Mutating a minibinder against a bacterial glutaredoxin

The target was a glutaredoxin from Oscillospiraceae, a member of a family of small thiol redox proteins. Its sequence, possibly one domain of the full protein, was: MKATIYGTLICPDCVELKEWLGAHPEKIGWTWVDITESTQNLKDFLAVRDKSHVFDDVRAAGNIGIPCFVMENGQVVLDAEQACTMLDTAQGE

The site took in target residues T8 to P12 with nearby V15, the loop from T36 to S38, a helical face from T39 to D50, and the loop from G62 to I66.

The starting design was a 91-residue minibinder: SLSKKERRRLKRERRLFRVVRRALRILRKMMKDEVISPEKAMLIVKELKNNMLRVFEKSGVPEEEAKVAIRFFNDFEDEVERYEIIYLKKR

Folding the sequences together gives this model.
Amino acid sequence: MKATIYGTLICPDCVELKEWLGAHPEKIGWTWVDITESTQNLKDFLAVRDKSHVFDDVRAAGNIGIPCFVMENGQVVLDAEQACTMLDTAQGE
Amino acid sequence: SLSKKERRRLKRERRLFRVVRRALRILRKMMKDEVISPEKAMLIVKELKNNMLRVFEKSGVPEEEAKVAIRFFNDFEDEVERYEIIYLKKR
Repeated sequence: MKATIYGTLICPDCVELKEWLGAHPEKIGWTWVDITESTQNLKDFLAVRDKSHVFDDVRAAGNIGIPCFVMENGQVVLDAEQACTMLDTAQGE
Repeated sequence: SLSKKERRRLKRERRLFRVVRRALRILRKMMKDEVISPEKAMLIVKELKNNMLRVFEKSGVPEEEAKVAIRFFNDFEDEVERYEIIYLKKR
């Protein structure tokens, strides 16, 4: 199973996550998408954010909601531990 | 001349400033193209500014240089406020 990670390097949680992924090369199937690299990347993230009910509390609090994990099966999660568990289970780890 | 440690620090700092400038350019374009509202642009820029301050602190960026990045964000916030006034005036 693959996952798309929406984030940016000017977000501490995203930097920490990216450093963790670099230290765990066995965690394959993650695709990093920096929402500050292009207009298309930000539009792609906002489409997920505006559609998914997972962001209801985030929208109410006025927060962006990154890092954000979009699983290949269409599930959206905001918890890195949960996303990691979902990928590990799918990969037989 | 600069030491090896200082060169690596400057490289990280330059990367962070590139990310900041790019993010602001994208937000400006999306706001002006009406892909996002000025209110949403303001929320995003304020969150990015707060996150950037924490990242710069962890990366050891000198306070004077961090103030430059803060100024970029503050200038954009002023731009959003001015855009709201002009935009509403034309409606």

All structures and outcomes here were computed, and none was measured in an assay. Each step mutated the baseline, meaning the best design up to that point, and was compared with it.

Step 1 changed K to G at position 40 and I to V at position 44, both in binder helix 2. The starting design could not be placed reliably on the target, so neither residue had assignable contacts. The model said the pair weakened the interface, and it was dropped. Placement remained uncertain, leaving no structural explanation.

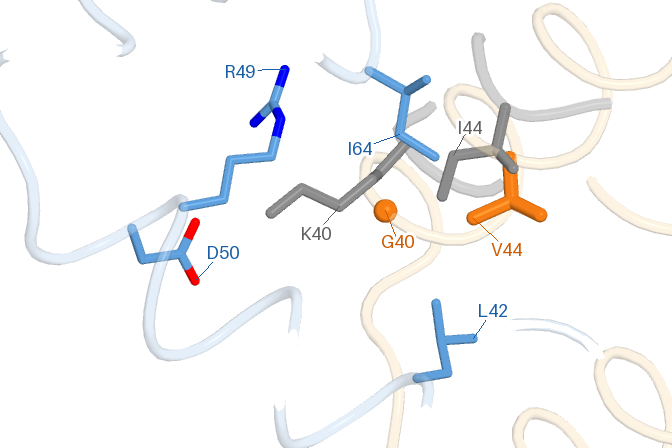
Binder mutations K40G and I44V (old side chains gray, new orange) with target L42, R49, D50 and I64 (blue). In every panel, a dashed line is a polar contact in that particular model; the text goes by what most predictions agree on, which may be fewer bonds.

Step 2 changed R to L at position 21 in helix 1 and K to T at position 40, again with no known contacts. In the prediction, the pair appeared roughly neutral for binding. The binder still lacked a dependable pose, and the baseline stood.

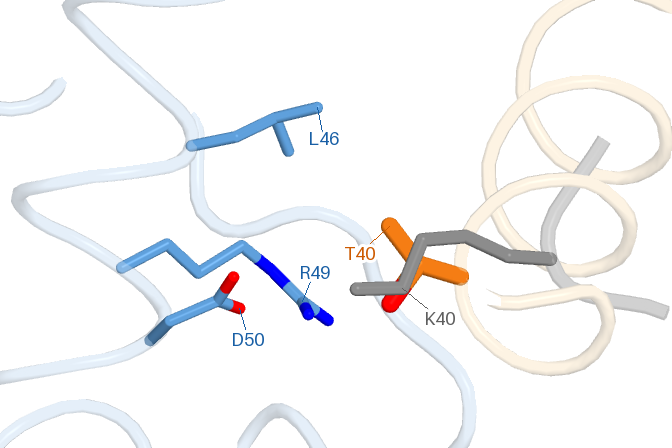
Binder mutation K40T with target L46, R49 and D50.

Step 3 changed L to Q at position 48 in helix 2, whose partners were likewise undefined. Predicted target engagement fell below the baseline, and leucine stayed. A polar amide may have been a poor substitute for a hydrophobic side chain, but there was no trustworthy pose to check.

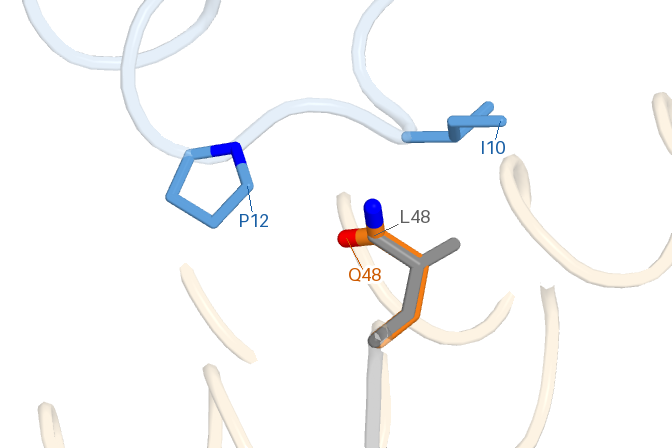
Binder mutation L48Q with target I10 and P12, the old binder overlaid on the new pose.

Step 4 changed L to M at position 43, another helix 2 residue without established contacts. The model said this greatly strengthened the interface, and it became the baseline. The binder now had a defined pose, with M43 against target G62 and I64. The unbranched, flexible methionine probably fitted that loop better than leucine.

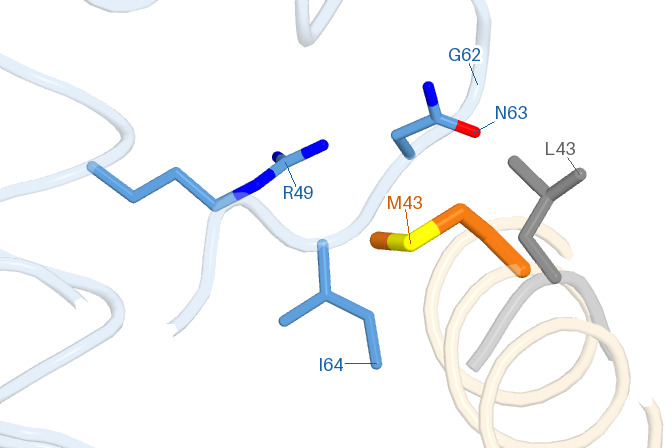
Binder mutation L43M with target R49, G62, N63 and I64.

Step 5 changed I to Q at position 26 in helix 1, where isoleucine lay along target T36, E37, S38 and T39. This appeared to compromise predicted binding severely and was discarded. The pose became uncertain, suggesting that this polar stretch of target still offered carbon surfaces best covered by a hydrophobic side chain.

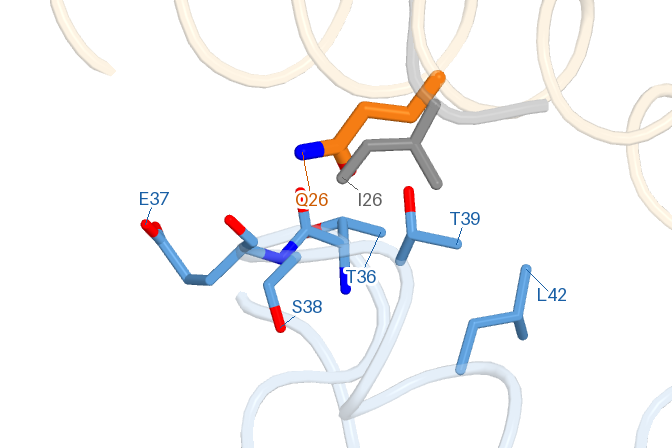
Binder mutation I26Q with target T36 to T39 and L42.

Step 6 changed R to M at position 15 in helix 1 and E to Q at position 47 in helix 2. The arginine had no consistent partner, while the glutamate touched target N63 and I64 and hydrogen-bonded to the I64 backbone. Modelled engagement improved, and both mutations were kept. Binder M15 met target L9, and Q47 rested on target G62, N63 and I64 without the hydrogen bond. Elsewhere, binder I44 reached target L46, and binder M52 formed a backbone-to-backbone hydrogen bond with target I10. Added hydrophobic contact or removal of a partly buried charge could have helped, but the two were not separated.

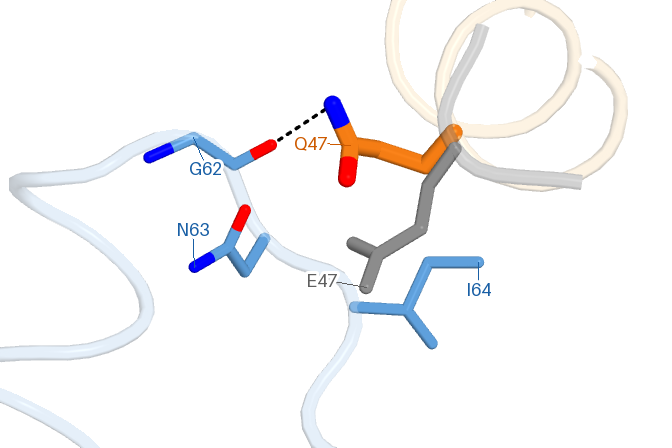
Binder mutation E47Q with target G62, N63 and I64.

Step 7 changed K to R at position 58 in helix 2, where lysine only grazed target P12. The model said the interface was about as strong as before, and lysine stayed. Arginine leaned on target P12 and hydrogen-bonded to its backbone, perhaps gaining no more than it cost to immobilize a long side chain.

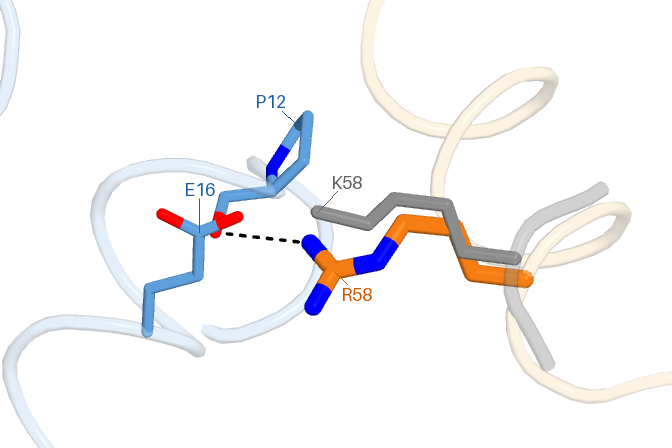
Binder mutation K58R with target P12 and E16.

Step 8 changed N to K at position 51 in helix 2, which sat against target C11 and P12. This appeared to boost predicted binding and was carried forward. Lysine kept those contacts and extended to target I66, so its long aliphatic stem may have mattered more than its charge.

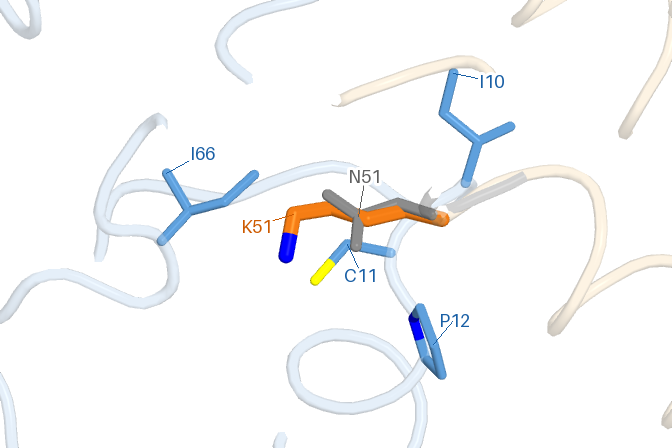
Binder mutation N51K with target I10, C11, P12 and I66.

Step 9 changed R to H at position 22 and I to Q at position 26, both in helix 1. The arginine touched target T36 and formed a salt bridge with E37, and the isoleucine covered target T36 to T39 and L42. Computed engagement fell far below the baseline, and the pair was rejected. No reliable pose remained. Glutamine at 26 had done similar damage alone, so the histidine's share was unclear.

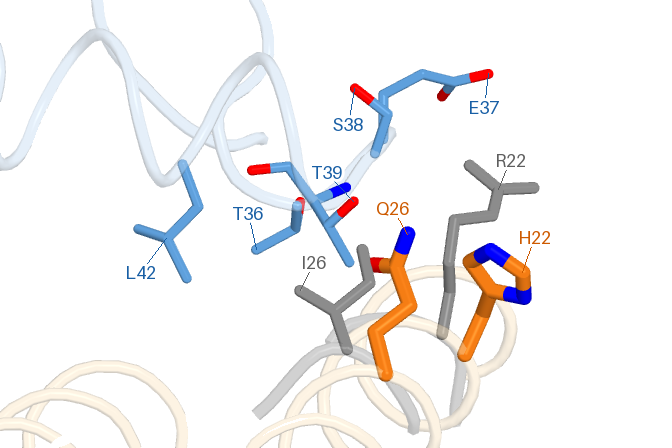
Binder mutations R22H and I26Q, overlaid on the earlier pose, with target T36 to T39 and L42.

Step 10 changed R to F at position 12 in helix 1 and K to W at position 51. The arginine just brushed target V15, and the lysine contacted target C11, P12 and I66. The model said the pair weakened the interface, and neither was kept. Binder F12 found no steady partner, while W51 added target I10 and I64. Other contacts shifted: binder I26 lost target L42, binder I44 traded target L46 for L42, and target N63 passed from binder Q47 to M43. The indole may have gained its contacts at its neighbours' expense, though it was not tested alone.

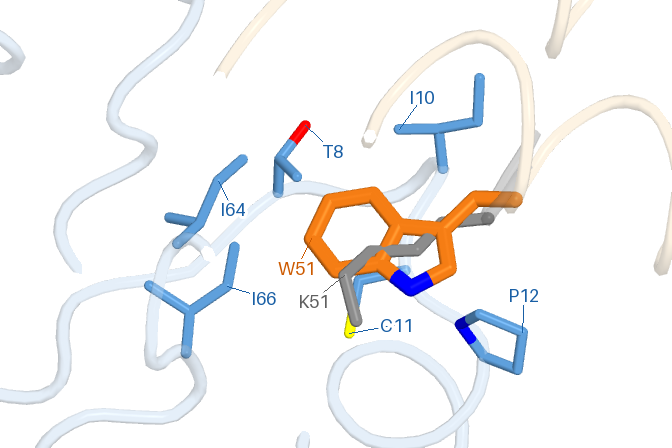
Binder mutation K51W with target T8, I10, C11, P12, I64 and I66.

Step 11 changed A to R at position 23 and I to L at position 26. The alanine, also in helix 1, faced target T36, beside the isoleucine's patch of target T36 to T39 and L42. The pair appeared to compromise modelled binding badly and was dropped. The binder could no longer be placed with confidence. Arginine may have crowded a tight spot, or leucine may have branched in an unsuitable place.

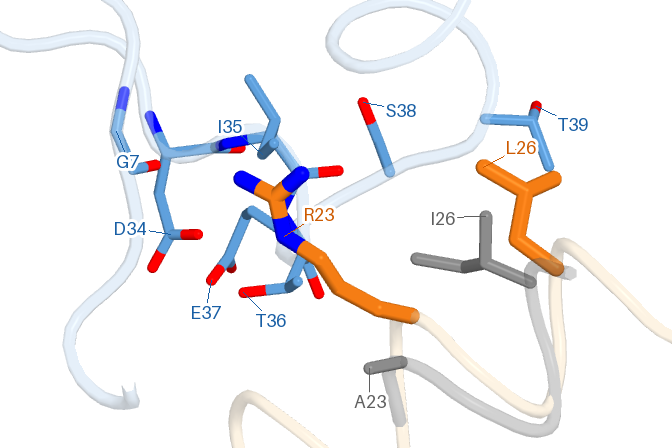
Binder mutations A23R and I26L, overlaid on the earlier pose, with target G7 and D34 to T39.

Step 12 changed K to F at position 51, where lysine lay against target C11, P12 and I66. Predicted engagement dropped sharply, and lysine stayed. The pose was no longer well defined. Together with the tryptophan result, this suggested that a flexible chain suited the spot better than a rigid ring. Size alone did not explain it, since the variant with the larger tryptophan suffered less.

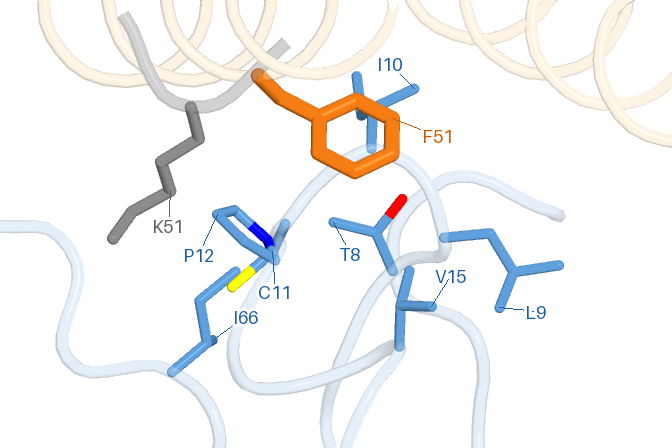
Binder mutation K51F, overlaid on the earlier pose, with target T8 to P12, V15 and I66.

Step 13 changed M to T at position 30 in helix 1, where methionine spanned target T39, L42 and K43. The model said this greatly weakened the interface, and it was rejected. Threonine kept target T39 and L42 but lost K43. Binder M15 also left target L9, binder R22 lost target T36 and its salt bridge to E37, and binder K40 came near the like-charged target R49. The shorter side chain probably let the whole binder settle differently.

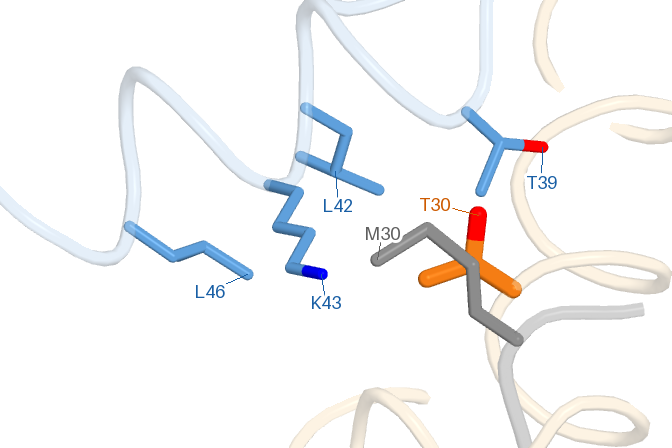
Binder mutation M30T with target T39, L42, K43 and L46.

Step 14 changed A to M at position 23 and K to R at position 58. The alanine touched target T36, and the lysine skimmed target P12. The pair appeared to reduce predicted binding and was not kept. Binder M23 still met target T36, R58 made a salt bridge with target E19, and Q47 picked up target G62. However, binder R22 lost its bridge to target E37, I26 lost target L42, and M43 lost target G62. Since R58 had been neutral on an earlier baseline, bulk at 23 was the likelier cause.

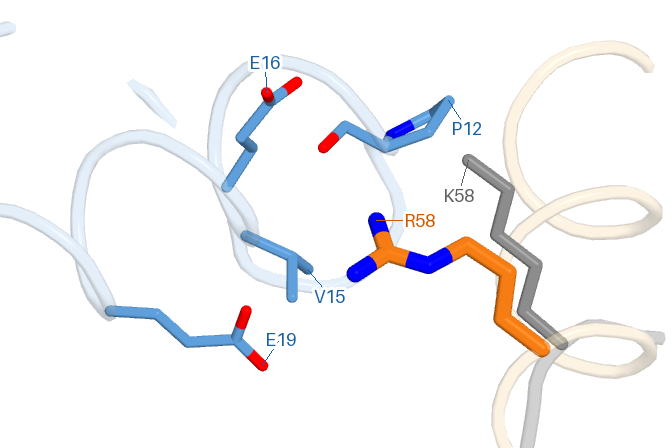
Binder mutation K58R with target P12, V15, E16 and E19.

Step 15 changed I to V at position 36, in the loop between helices 1 and 2, where isoleucine made only glancing contact with target L46. Modelled engagement was far lower, and the baseline stood. No dependable pose emerged. So light a contact did not explain the loss; perhaps isoleucine supported the binder's own fold.

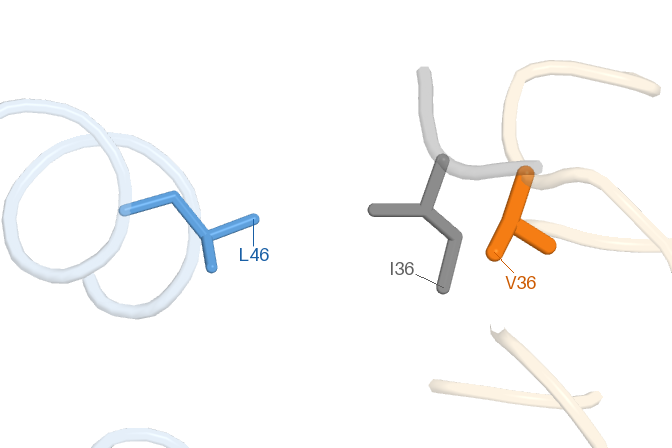
Binder mutation I36V with target L46.

Step 16 changed V to Y at position 20 in helix 1, where valine scarcely reached target I10. The model said the interface was much weaker, and valine stayed. Placement became uncertain, possibly because the large ring had no room beside the target loop.

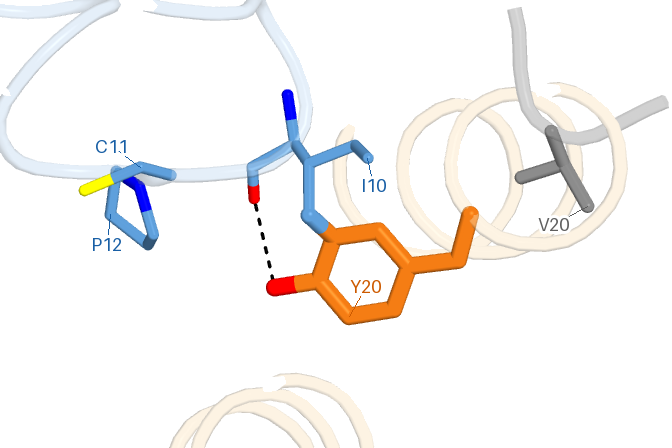
Binder mutation V20Y with target I10, C11 and P12.

Step 17 changed V to I at position 19 and R to H at position 22 in helix 1. The valine rested on target I10, and the arginine touched target T36 and paired with E37. This appeared to compromise computed binding severely and was discarded. The binder adopted a different pose, with I19 against target I10, I35, T36 and I64, and H22 against target C11 and I64 while hydrogen-bonding to D13. Loss of the salt bridge or added bulk at 19 could have unseated the original arrangement.

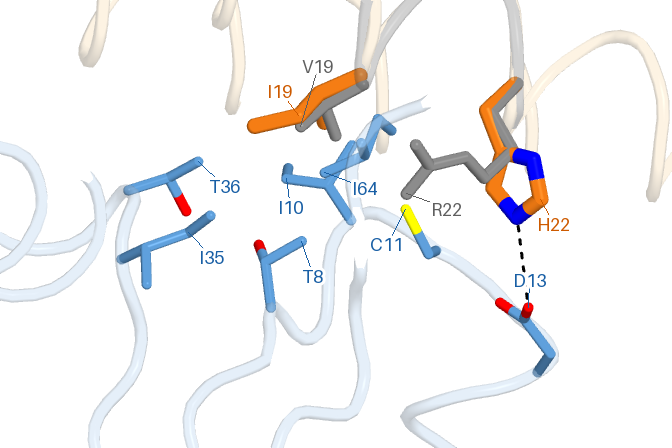
Binder mutations V19I and R22H with target I10, C11, D13, I35, T36 and I64, the old binder overlaid on the new pose.

Step 18 changed V to M at position 35 in the binder's loop, where valine lay against target K43. Predicted engagement was greatly reduced, and valine was retained. With no reliable pose, the cause was uncertain, though a compact branched residue may have suited both the loop and the stem of that lysine.

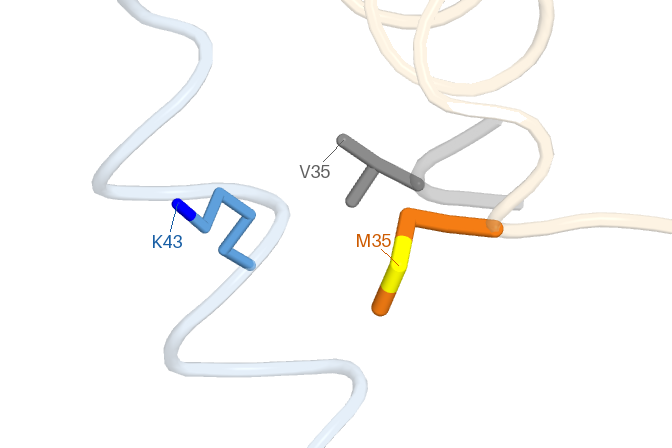
Binder mutation V35M, overlaid on the earlier pose, with target K43.

Step 19 changed L to A at position 48 and K to R at position 58. The leucine contacted target I10, and the lysine lightly touched target P12. The model said the pair greatly weakened the interface, and it was dropped. The pose became unreliable. Given the earlier neutral result for R58, the likelier cause was lost hydrophobic packing against target I10.

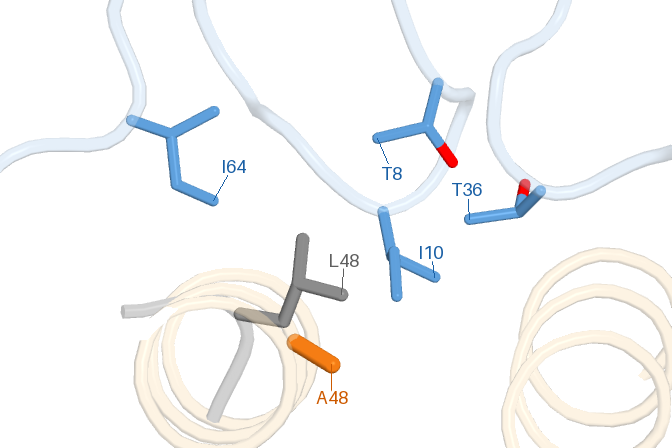
Binder mutation L48A, overlaid on the earlier pose, with target T8, I10, T36 and I64.

The best design was the one from step 8, carrying R to M at position 15, L to M at 43, E to Q at 47 and N to K at 51. It was predicted to be far better than the start, with a confidently modelled interface. Its sequence was: SLSKKERRRLKRERMLFRVVRRALRILRKMMKDEVISPEKAMMIVKQLKNKMLRVFEKSGVPEEEAKVAIRFFNDFEDEVERYEIIYLKKR

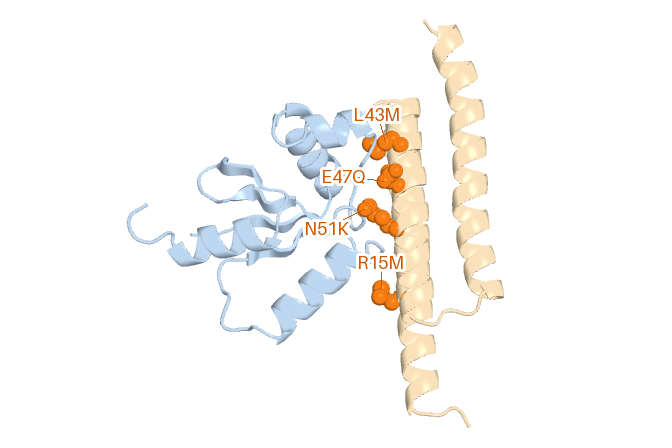
The final complex, with the target pale blue, the binder pale orange and side chains that differ from the start as orange spheres.

Overall, the predictions favored two helices presenting closely fitted, mostly hydrophobic side chains. Binder M15, V19, L48 and V55 covered the target from L9 to P12, helped by R54, the backbone hydrogen bond from M52 and a long, flexible lysine at 51. Along target T36 to L46, they favored a small alanine at binder position 23, isoleucine at 26 and 44, methionine at 30 and valine at 35. The target loop around I64 took methionine at binder position 43, the largest predicted gain, alongside a neutral glutamine at 47. Binder R22 and K40 supplied salt bridges to target E37 and D50.

The predictions argued against aromatic rings at binder positions 20 and 51, a polar amide at 26, shorter or more polar residues at 30 and 48, and even modest changes to loop positions 35 and 36. Bulk at 23 and histidine at 22 also looked unfavorable, though only in paired mutations. Extra contacts at one residue did not improve modelled binding when the existing packing and salt bridges were disturbed along the way.